# Editing a minibinder against signal recognition particle 19 kDa protein

Target sequence: MAAGECIIYPCYFNAAYSRAEGRRVPRSIGVKAPVLTDLERALKKSGIPFRAEDKHHPAHWTRREGRLVVEWKEKKELLIRKVAQRLEARK

Starting binder sequence: PSARERRLIREFIRELKREFPELASGHEASLFPTAADFLYVFFEDDEDEDLESSFEEFLSNQVEYLGLPPEYKERLLEFLRRFLARNQ

This is the structural model for those sequences.
Amino acid sequence: MAAGECIIYPCYFNAAYSRAEGRRVPRSIGVKAPVLTDLERALKKSGIPFRAEDKHHPAHWTRREGRLVVEWKEKKELLIRKVAQRLEARK
Amino acid sequence: PSARERRLIREFIRELKREFPELASGHEASLFPTAADFLYVFFEDDEDEDLESSFEEFLSNQVEYLGLPPEYKERLLEFLRRFLARNQ
């Protein structure tokens, strides 16, 4: 993974998951069953460059969901918050 | 998006290239297909969201990513406003 990139997974935003299962946002701002294309659309609307990869999150039950490698130079938590806001707006 | 919306996207990009030809070379040229993707998603996913506000956020990230002078954000927003006024 090159400098200025970070990885995000759909499970980060899943309101049904515990943090041990991979959730990275509070349940109140998480969404139901997010998929990779939801994240892709959020990044496209935000103007944030990314590429998709067919790789797994380390948590054992989030395997095969895919991931995005995002060109992002700020704190990862800021990116996660921005994506969460876009996902919540779509419902 | 609808056929009308797809035509609007093509016209927007065509006029964008005409008004900002200095962006057509180097890595900055990626703005054109990236803006098309933005509009495509906007017309499909956020019908209740204000286009100008959404484009402002898009531009904030793109201007920073591409290393453009900061005045480009307002210049591109003003371009959007003019485009929307012409296509009412």

The target was the signal recognition particle 19 kDa protein from Methanomicrobiales, or possibly one domain of it, and the binder was an 88-residue helical miniprotein. One side of the target site was positively charged, with Arg41, Lys44, Lys45 and Arg86 on helices and Arg90 and Lys91 in the tail. On the other side, Ser46 led into a loop of Gly47, Ile48 and Pro49, with the acidic Glu71 and Glu74 nearby. The binder faced this surface with its second and third helices and the loop between them.

At each step, a script edited the best design so far, called the reference. All structures and effects on binding came from a prediction model, so they are presumably sensible estimates, but none was measured.

Step 1. The first edit was Ser54 to Tyr, in the binder's third helix, where the serine only grazed target Lys45 and Arg86. Predicted binding was reduced, and the starting design remained the reference. The variant could not be placed reliably on the target. A rigid aromatic ring may have been an awkward fit beside those long, charged side chains.

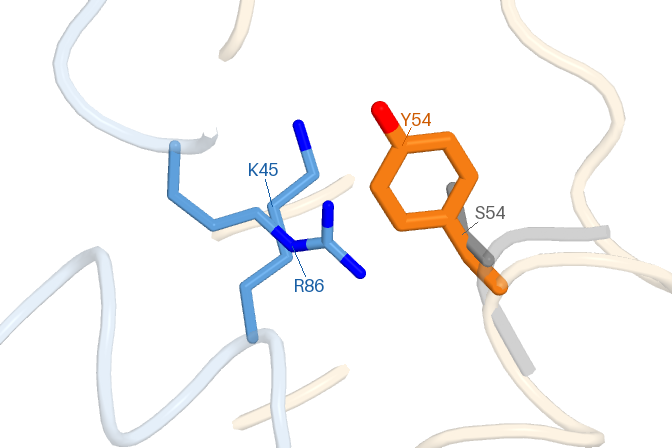
Binder Ser54 to Tyr, with the old side chain in gray, the new one in orange, and target Lys45 and Arg86 in blue. The close-ups each come from a single predicted structure, whose polar contacts are dashed; some don't hold up in repeat predictions, and the text doesn't count them.

Step 2. Three binder edits came together: Phe38 to Tyr, Phe42 to Tyr and Glu57 to Phe. On the second helix, Phe38 rested against target Lys45 and Phe42 just brushed it, while Glu57 on the third formed a salt bridge with target Arg86. The result was a far poorer predicted binder, with no dependable bound arrangement. Losing the salt bridge was a plausible cause, but the added hydroxyls could also have mattered.

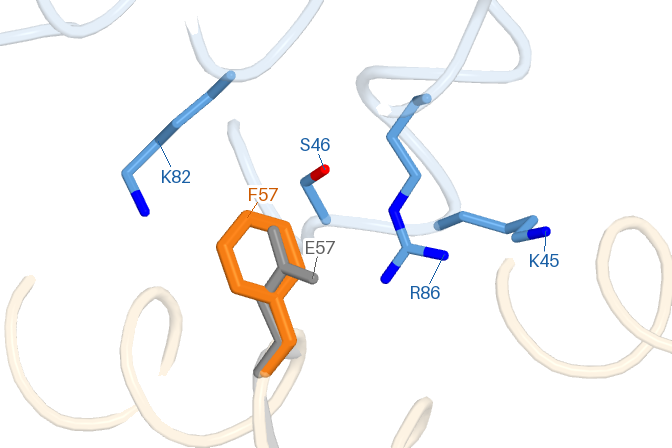
Binder Glu57 to Phe, overlaid on the reference pose, with target Lys45, Ser46, Lys82 and Arg86.

Step 3. Gln62 to Tyr replaced a third-helix residue that lay against target Gly47 and hydrogen-bonded to its backbone. Predicted binding improved, and this design became the reference. The tyrosine gave up the hydrogen bond but kept touching Gly47 and also reached target Pro49. Glycine leaves the backbone exposed and proline offers a nonpolar ring, so this loop probably suited a broad aromatic face.

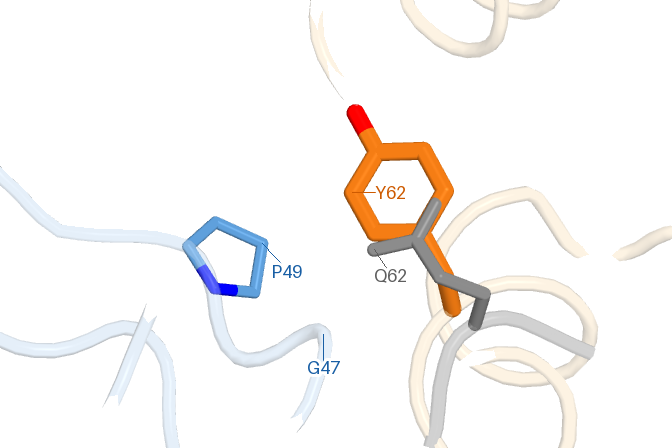
Binder Gln62 to Tyr beside target Gly47 and Pro49.

Step 4. One helical turn away, binder Phe58 covered target Ser46 and Gly47. The edit Phe58 to Val was predicted to be very harmful, and it left the binder's position uncertain. Valine is hydrophobic too, but it is short and branched, and it probably could not cover the surface that the ring had.

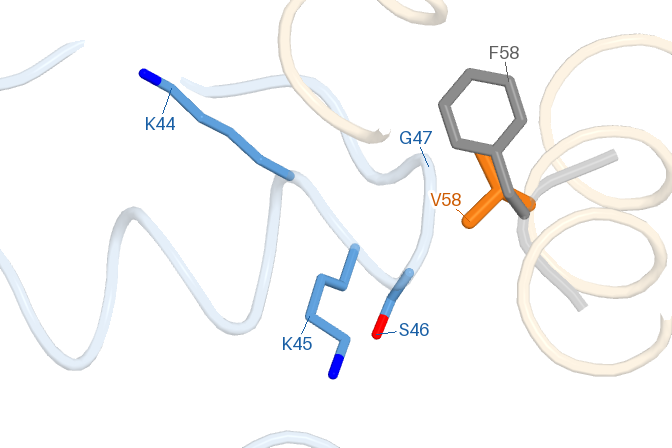
Binder Phe58 to Val, overlaid on the reference pose, with target Lys44, Lys45, Ser46 and Gly47.

Step 5. Val41 to Gly removed a side chain on the binder's second helix that nestled among target Arg41, Lys44 and Lys45. The variant came out far behind in the prediction, without a trustworthy complex. Arginine and lysine have hydrocarbon stems beneath their charged tips, and the valine presumably gave those stems a nonpolar partner. Glycine offers no such surface and may also have loosened the helix.

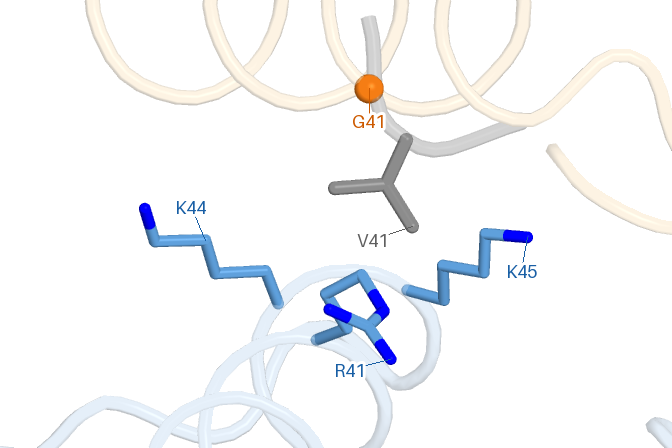
Binder Val41 to Gly among target Arg41, Lys44 and Lys45.

Step 6. This step combined Phe38 to Asn, Val41 to Ala and Glu57 to Lys in the binder. The phenylalanine had touched target Lys45, the valine had met target Arg41, Lys44 and Lys45, and the glutamate had paired with target Arg86. Predicted binding was greatly reduced, and no clear binding mode emerged. The edits shrank nonpolar side chains and reversed a charge at once, so the blame could not be divided.

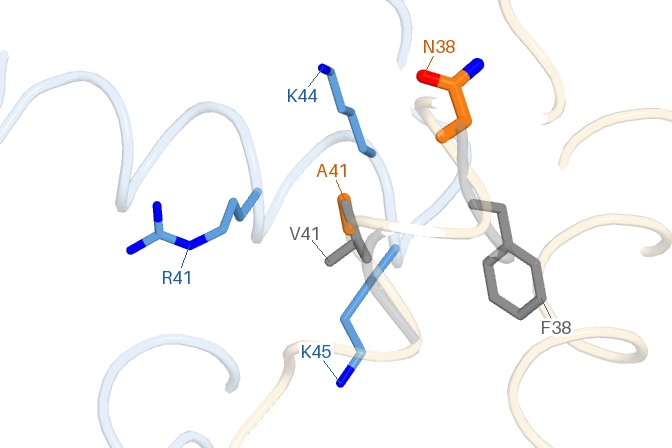
Binder Phe38 to Asn and Val41 to Ala, overlaid on the reference pose, with target Arg41, Lys44 and Lys45.

Step 7. Phe58 to Gln put a flexible, polar side chain in place of the binder's ring over target Ser46 and Gly47. This design was expected to be a much weaker binder, and its contacts could not be established. With both valine and glutamine faring badly, the position seemed to need a large nonpolar surface, perhaps specifically a flat one.

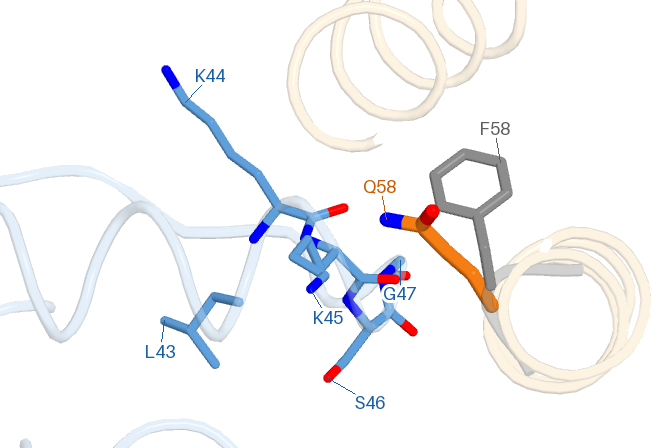
Binder Phe58 to Gln, overlaid on the reference pose, with the target stretch from Leu43 to Gly47.

Step 8. Next came Ser54 to Met, at the binder serine that lay just within reach of target Lys45 and Arg86. The edit was predicted to be helpful and joined Tyr62 in the reference. The methionine settled against both target residues. Its slim, flexible chain could probably follow their stems in a way that the stiff tyrosine of step 1 could not.

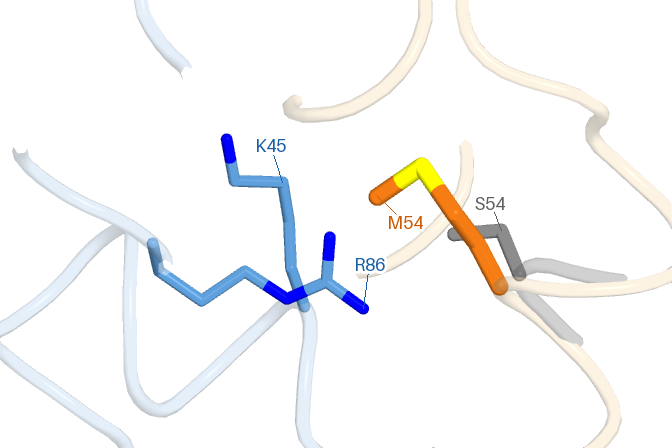
Binder Ser54 to Met beside target Lys45 and Arg86.

Step 9. Leu80 to Tyr changed a residue in the binder's fourth helix that had no lasting contact with the target. The variant fell far behind in the prediction and could not be positioned with confidence. Interface contacts did not explain this result. One possibility was that the larger side chain disturbed the binder's own fold.

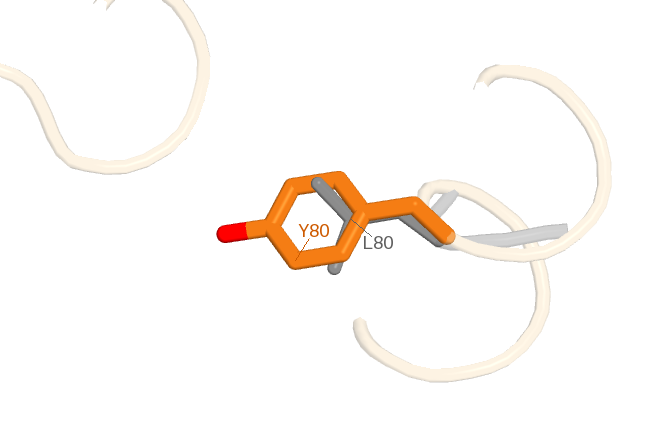
Binder Leu80 to Tyr, overlaid on the reference pose, with no target residue close enough to be drawn.

Step 10. The binder received Asp45 to Tyr, Glu47 to Leu and Tyr65 to Phe. In its loop, Asp45 formed salt bridges with target Arg41, Lys45 and Arg90, while Glu47 paired with Lys45 and leaned on Arg90. Binder Tyr65 lay against target Pro49 and Glu71. Together the edits were predicted to be very harmful, leaving no reliable picture of the complex. Removing acids from such a positive patch was a likely cause, although this step isolated none of the edits.

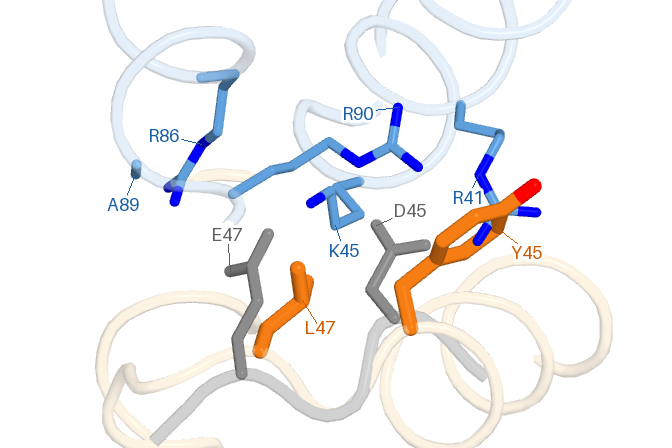
Binder Asp45 to Tyr and Glu47 to Leu, overlaid on the reference pose, with target Arg41, Lys45, Arg86 and Arg90.

Step 11. Val41 to Arg returned to the binder valine that sat among target Arg41, Lys44 and Lys45. It produced a far poorer predicted binder whose placement was unresolved. A long, positive side chain probably brought both crowding and repulsion to a spot that had accommodated a compact, neutral one.

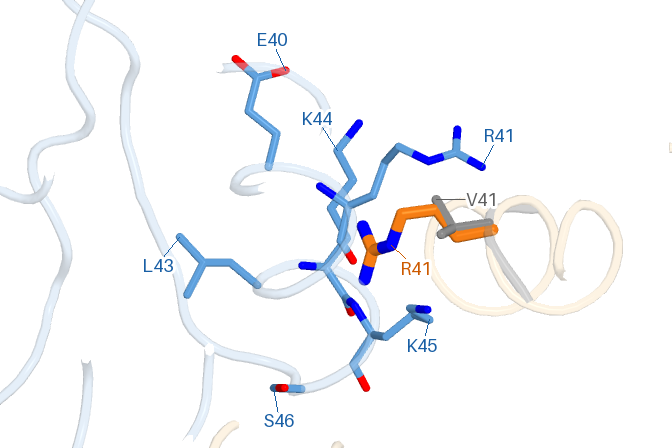
Binder Val41 to Arg, overlaid on the reference pose, with target residues including Arg41, Lys44 and Lys45.

Step 12. Val41 to Asp introduced the opposite charge at the same binder position, next to target Arg41, Lys44 and Lys45. Predicted binding was again greatly reduced. The aspartate touched only Lys45, and a new packing contact between binder Asp45 and that lysine did not compensate. Despite its positive surroundings, this position apparently depended on nonpolar fit more than on charge.

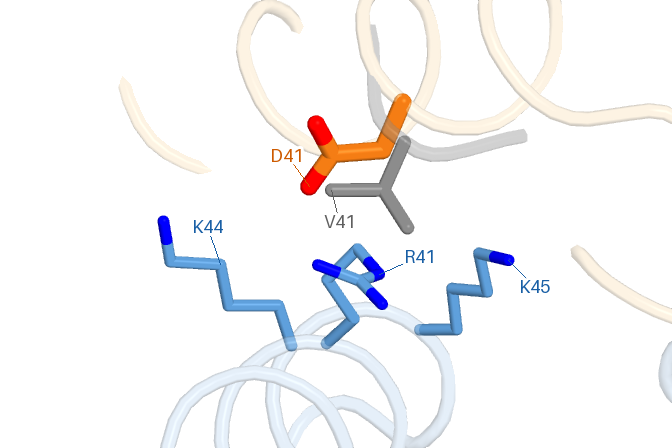
Binder Val41 to Asp among target Arg41, Lys44 and Lys45.

Step 13. Phe38 to Tyr, Asp45 to Trp and Glu47 to Tyr were made together. All the original binder residues contacted target Lys45. The aspartate also bridged to target Arg41 and Arg90, and the glutamate touched Arg90. The variant was expected to bind much more weakly, and its docking was uncertain. As in step 10, loop acids had given way to uncharged bulk, a plausible cause that could not be separated from the edit at position 38.

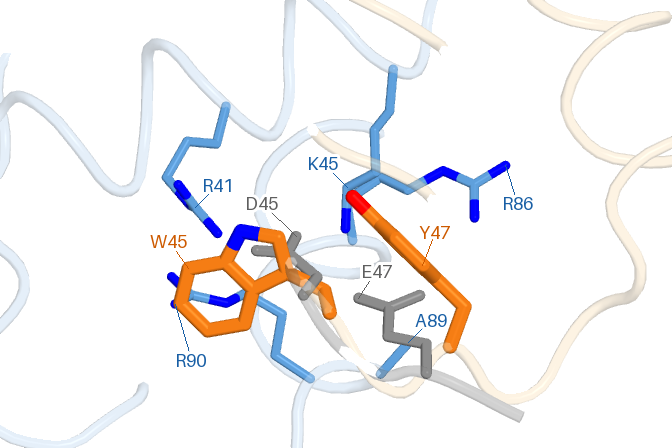
Binder Glu47 to Tyr and Asp45 to Trp, overlaid on the reference pose, with target Arg41, Lys45, Arg86 and Arg90.

Step 14. The binder edits were Thr34 to Asp, Glu47 to Asp and Glu64 to Lys. Glu47 paired with target Lys45 and touched Arg90. Neither Thr34 nor Glu64 had a persistent contact in the reference, though Glu64 had been near target Glu74 in the starting design. The combination came out ahead in the prediction, and all three edits entered the reference. Binder Asp47 lay against target Lys45 and formed salt bridges with it and Arg86, binder Lys64 paired with target Glu74, and Asp34 found no regular partner. Elsewhere, binder Asp37 gained contact with target Lys44, while binder Asn61 lost contact with target Gly47. Better charge matching was the likely reason, but no single edit could take the credit.

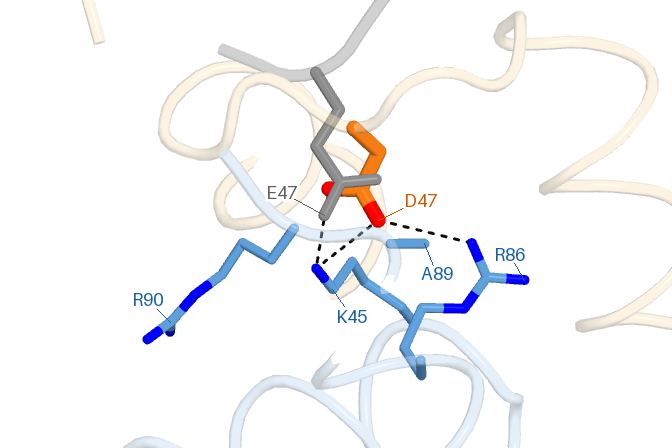
Binder Glu47 to Asp with target Lys45, Arg86, Ala89 and Arg90.

Step 15. Glu57 to Lys, earlier part of step 6, was now made alone at the binder glutamate that paired with target Arg86. Predicted binding dropped sharply. The lysine sat close to that arginine, and binder Asp47 lost its packing against target Lys45. Turning an attraction into a repulsion most likely explained the loss.

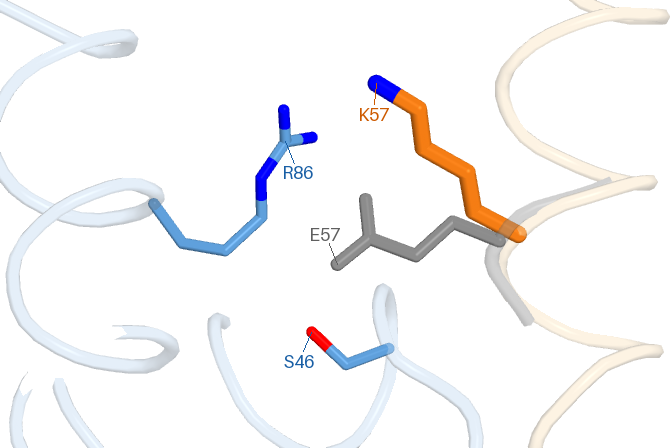
Binder Glu57 to Lys beside target Ser46 and Arg86.

Step 16. Asn61 to Glu altered a third-helix residue that hydrogen-bonded to the backbone of target Ser46 and rested against Ile48. The design was a much poorer predicted binder, with no convincing bound structure. Asparagine can donate a hydrogen bond to a backbone carbonyl, whereas the longer, charged glutamate cannot, which may have been the difficulty.

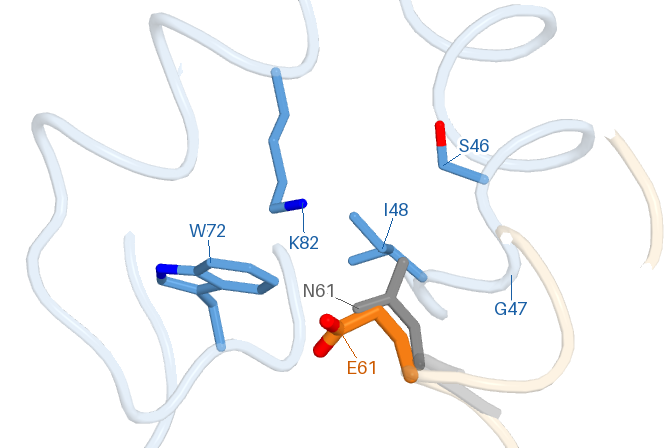
Binder Asn61 to Glu, overlaid on the reference pose, with target Ser46, Gly47, Ile48, Trp72 and Lys82.

Step 17. Tyr65 to Phe removed the hydroxyl from the binder ring that touched target Pro49 and Glu71. Predicted binding was essentially unchanged, and the reference kept its tyrosine. The phenylalanine still met Pro49 but no longer reached Glu71, suggesting that the hydroxyl added little. This also pointed toward the loop edits as the trouble in step 10, though the reference had since changed.

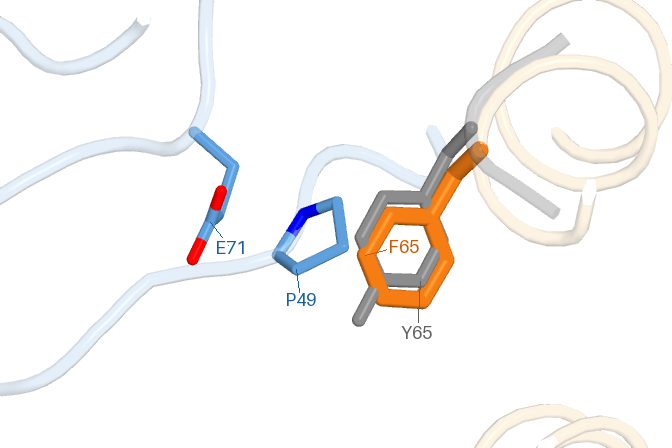
Binder Tyr65 to Phe beside target Pro49 and Glu71.

The best design overall was the one from step 14, which was expected to be a far stronger binder than the start and had a confidently predicted interface. It carried Thr34 to Asp, Glu47 to Asp, Ser54 to Met, Gln62 to Tyr and Glu64 to Lys.

Final binder sequence: PSARERRLIREFIRELKREFPELASGHEASLFPDAADFLYVFFEDDDDEDLESMFEEFLSNYVKYLGLPPEYKERLLEFLRRFLARNQ

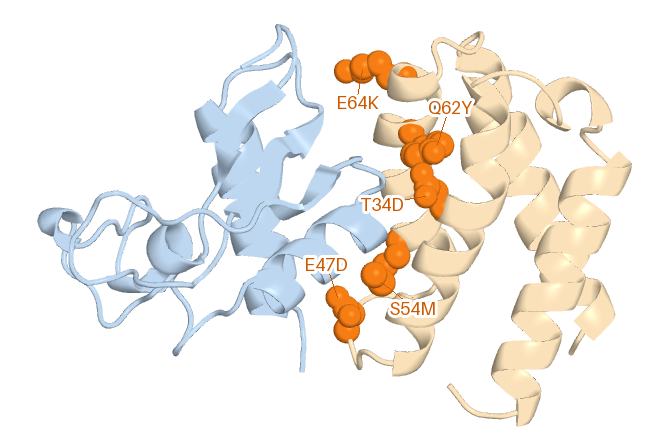
The whole final complex, with the target in pale blue, the binder in pale orange and the side chains that differ from the start as orange spheres.

Against this target, the predictions favored a binder that matched charge locally. Acids at binder positions 45, 47, 49 and 57 faced the target's Arg41, Lys45 and Arg86, with the clearest evidence for Glu57, while Glu49 was never edited. Near target Glu74, a lysine at binder position 64 supplied the opposite charge, although it was tested only alongside other edits.

The predictions also favored nonpolar contact with the stems of the target's basic residues: a compact valine at binder position 41, a flexible methionine at 54 and, less certainly, phenylalanine at 38. Along the target's stretch from Ser46 to Pro49, they favored aromatic rings at binder positions 58 and 62 and a hydrogen-bonding asparagine at 61, with either tyrosine or phenylalanine at 65.

The binder changes they disfavored were glycine or either charge at 41, tyrosine at 54, a positive charge at 57, smaller side chains at 58, glutamate at 61, and combinations that replaced the loop acids with uncharged bulk. Even away from the interface, they preferred leucine at position 80 to tyrosine.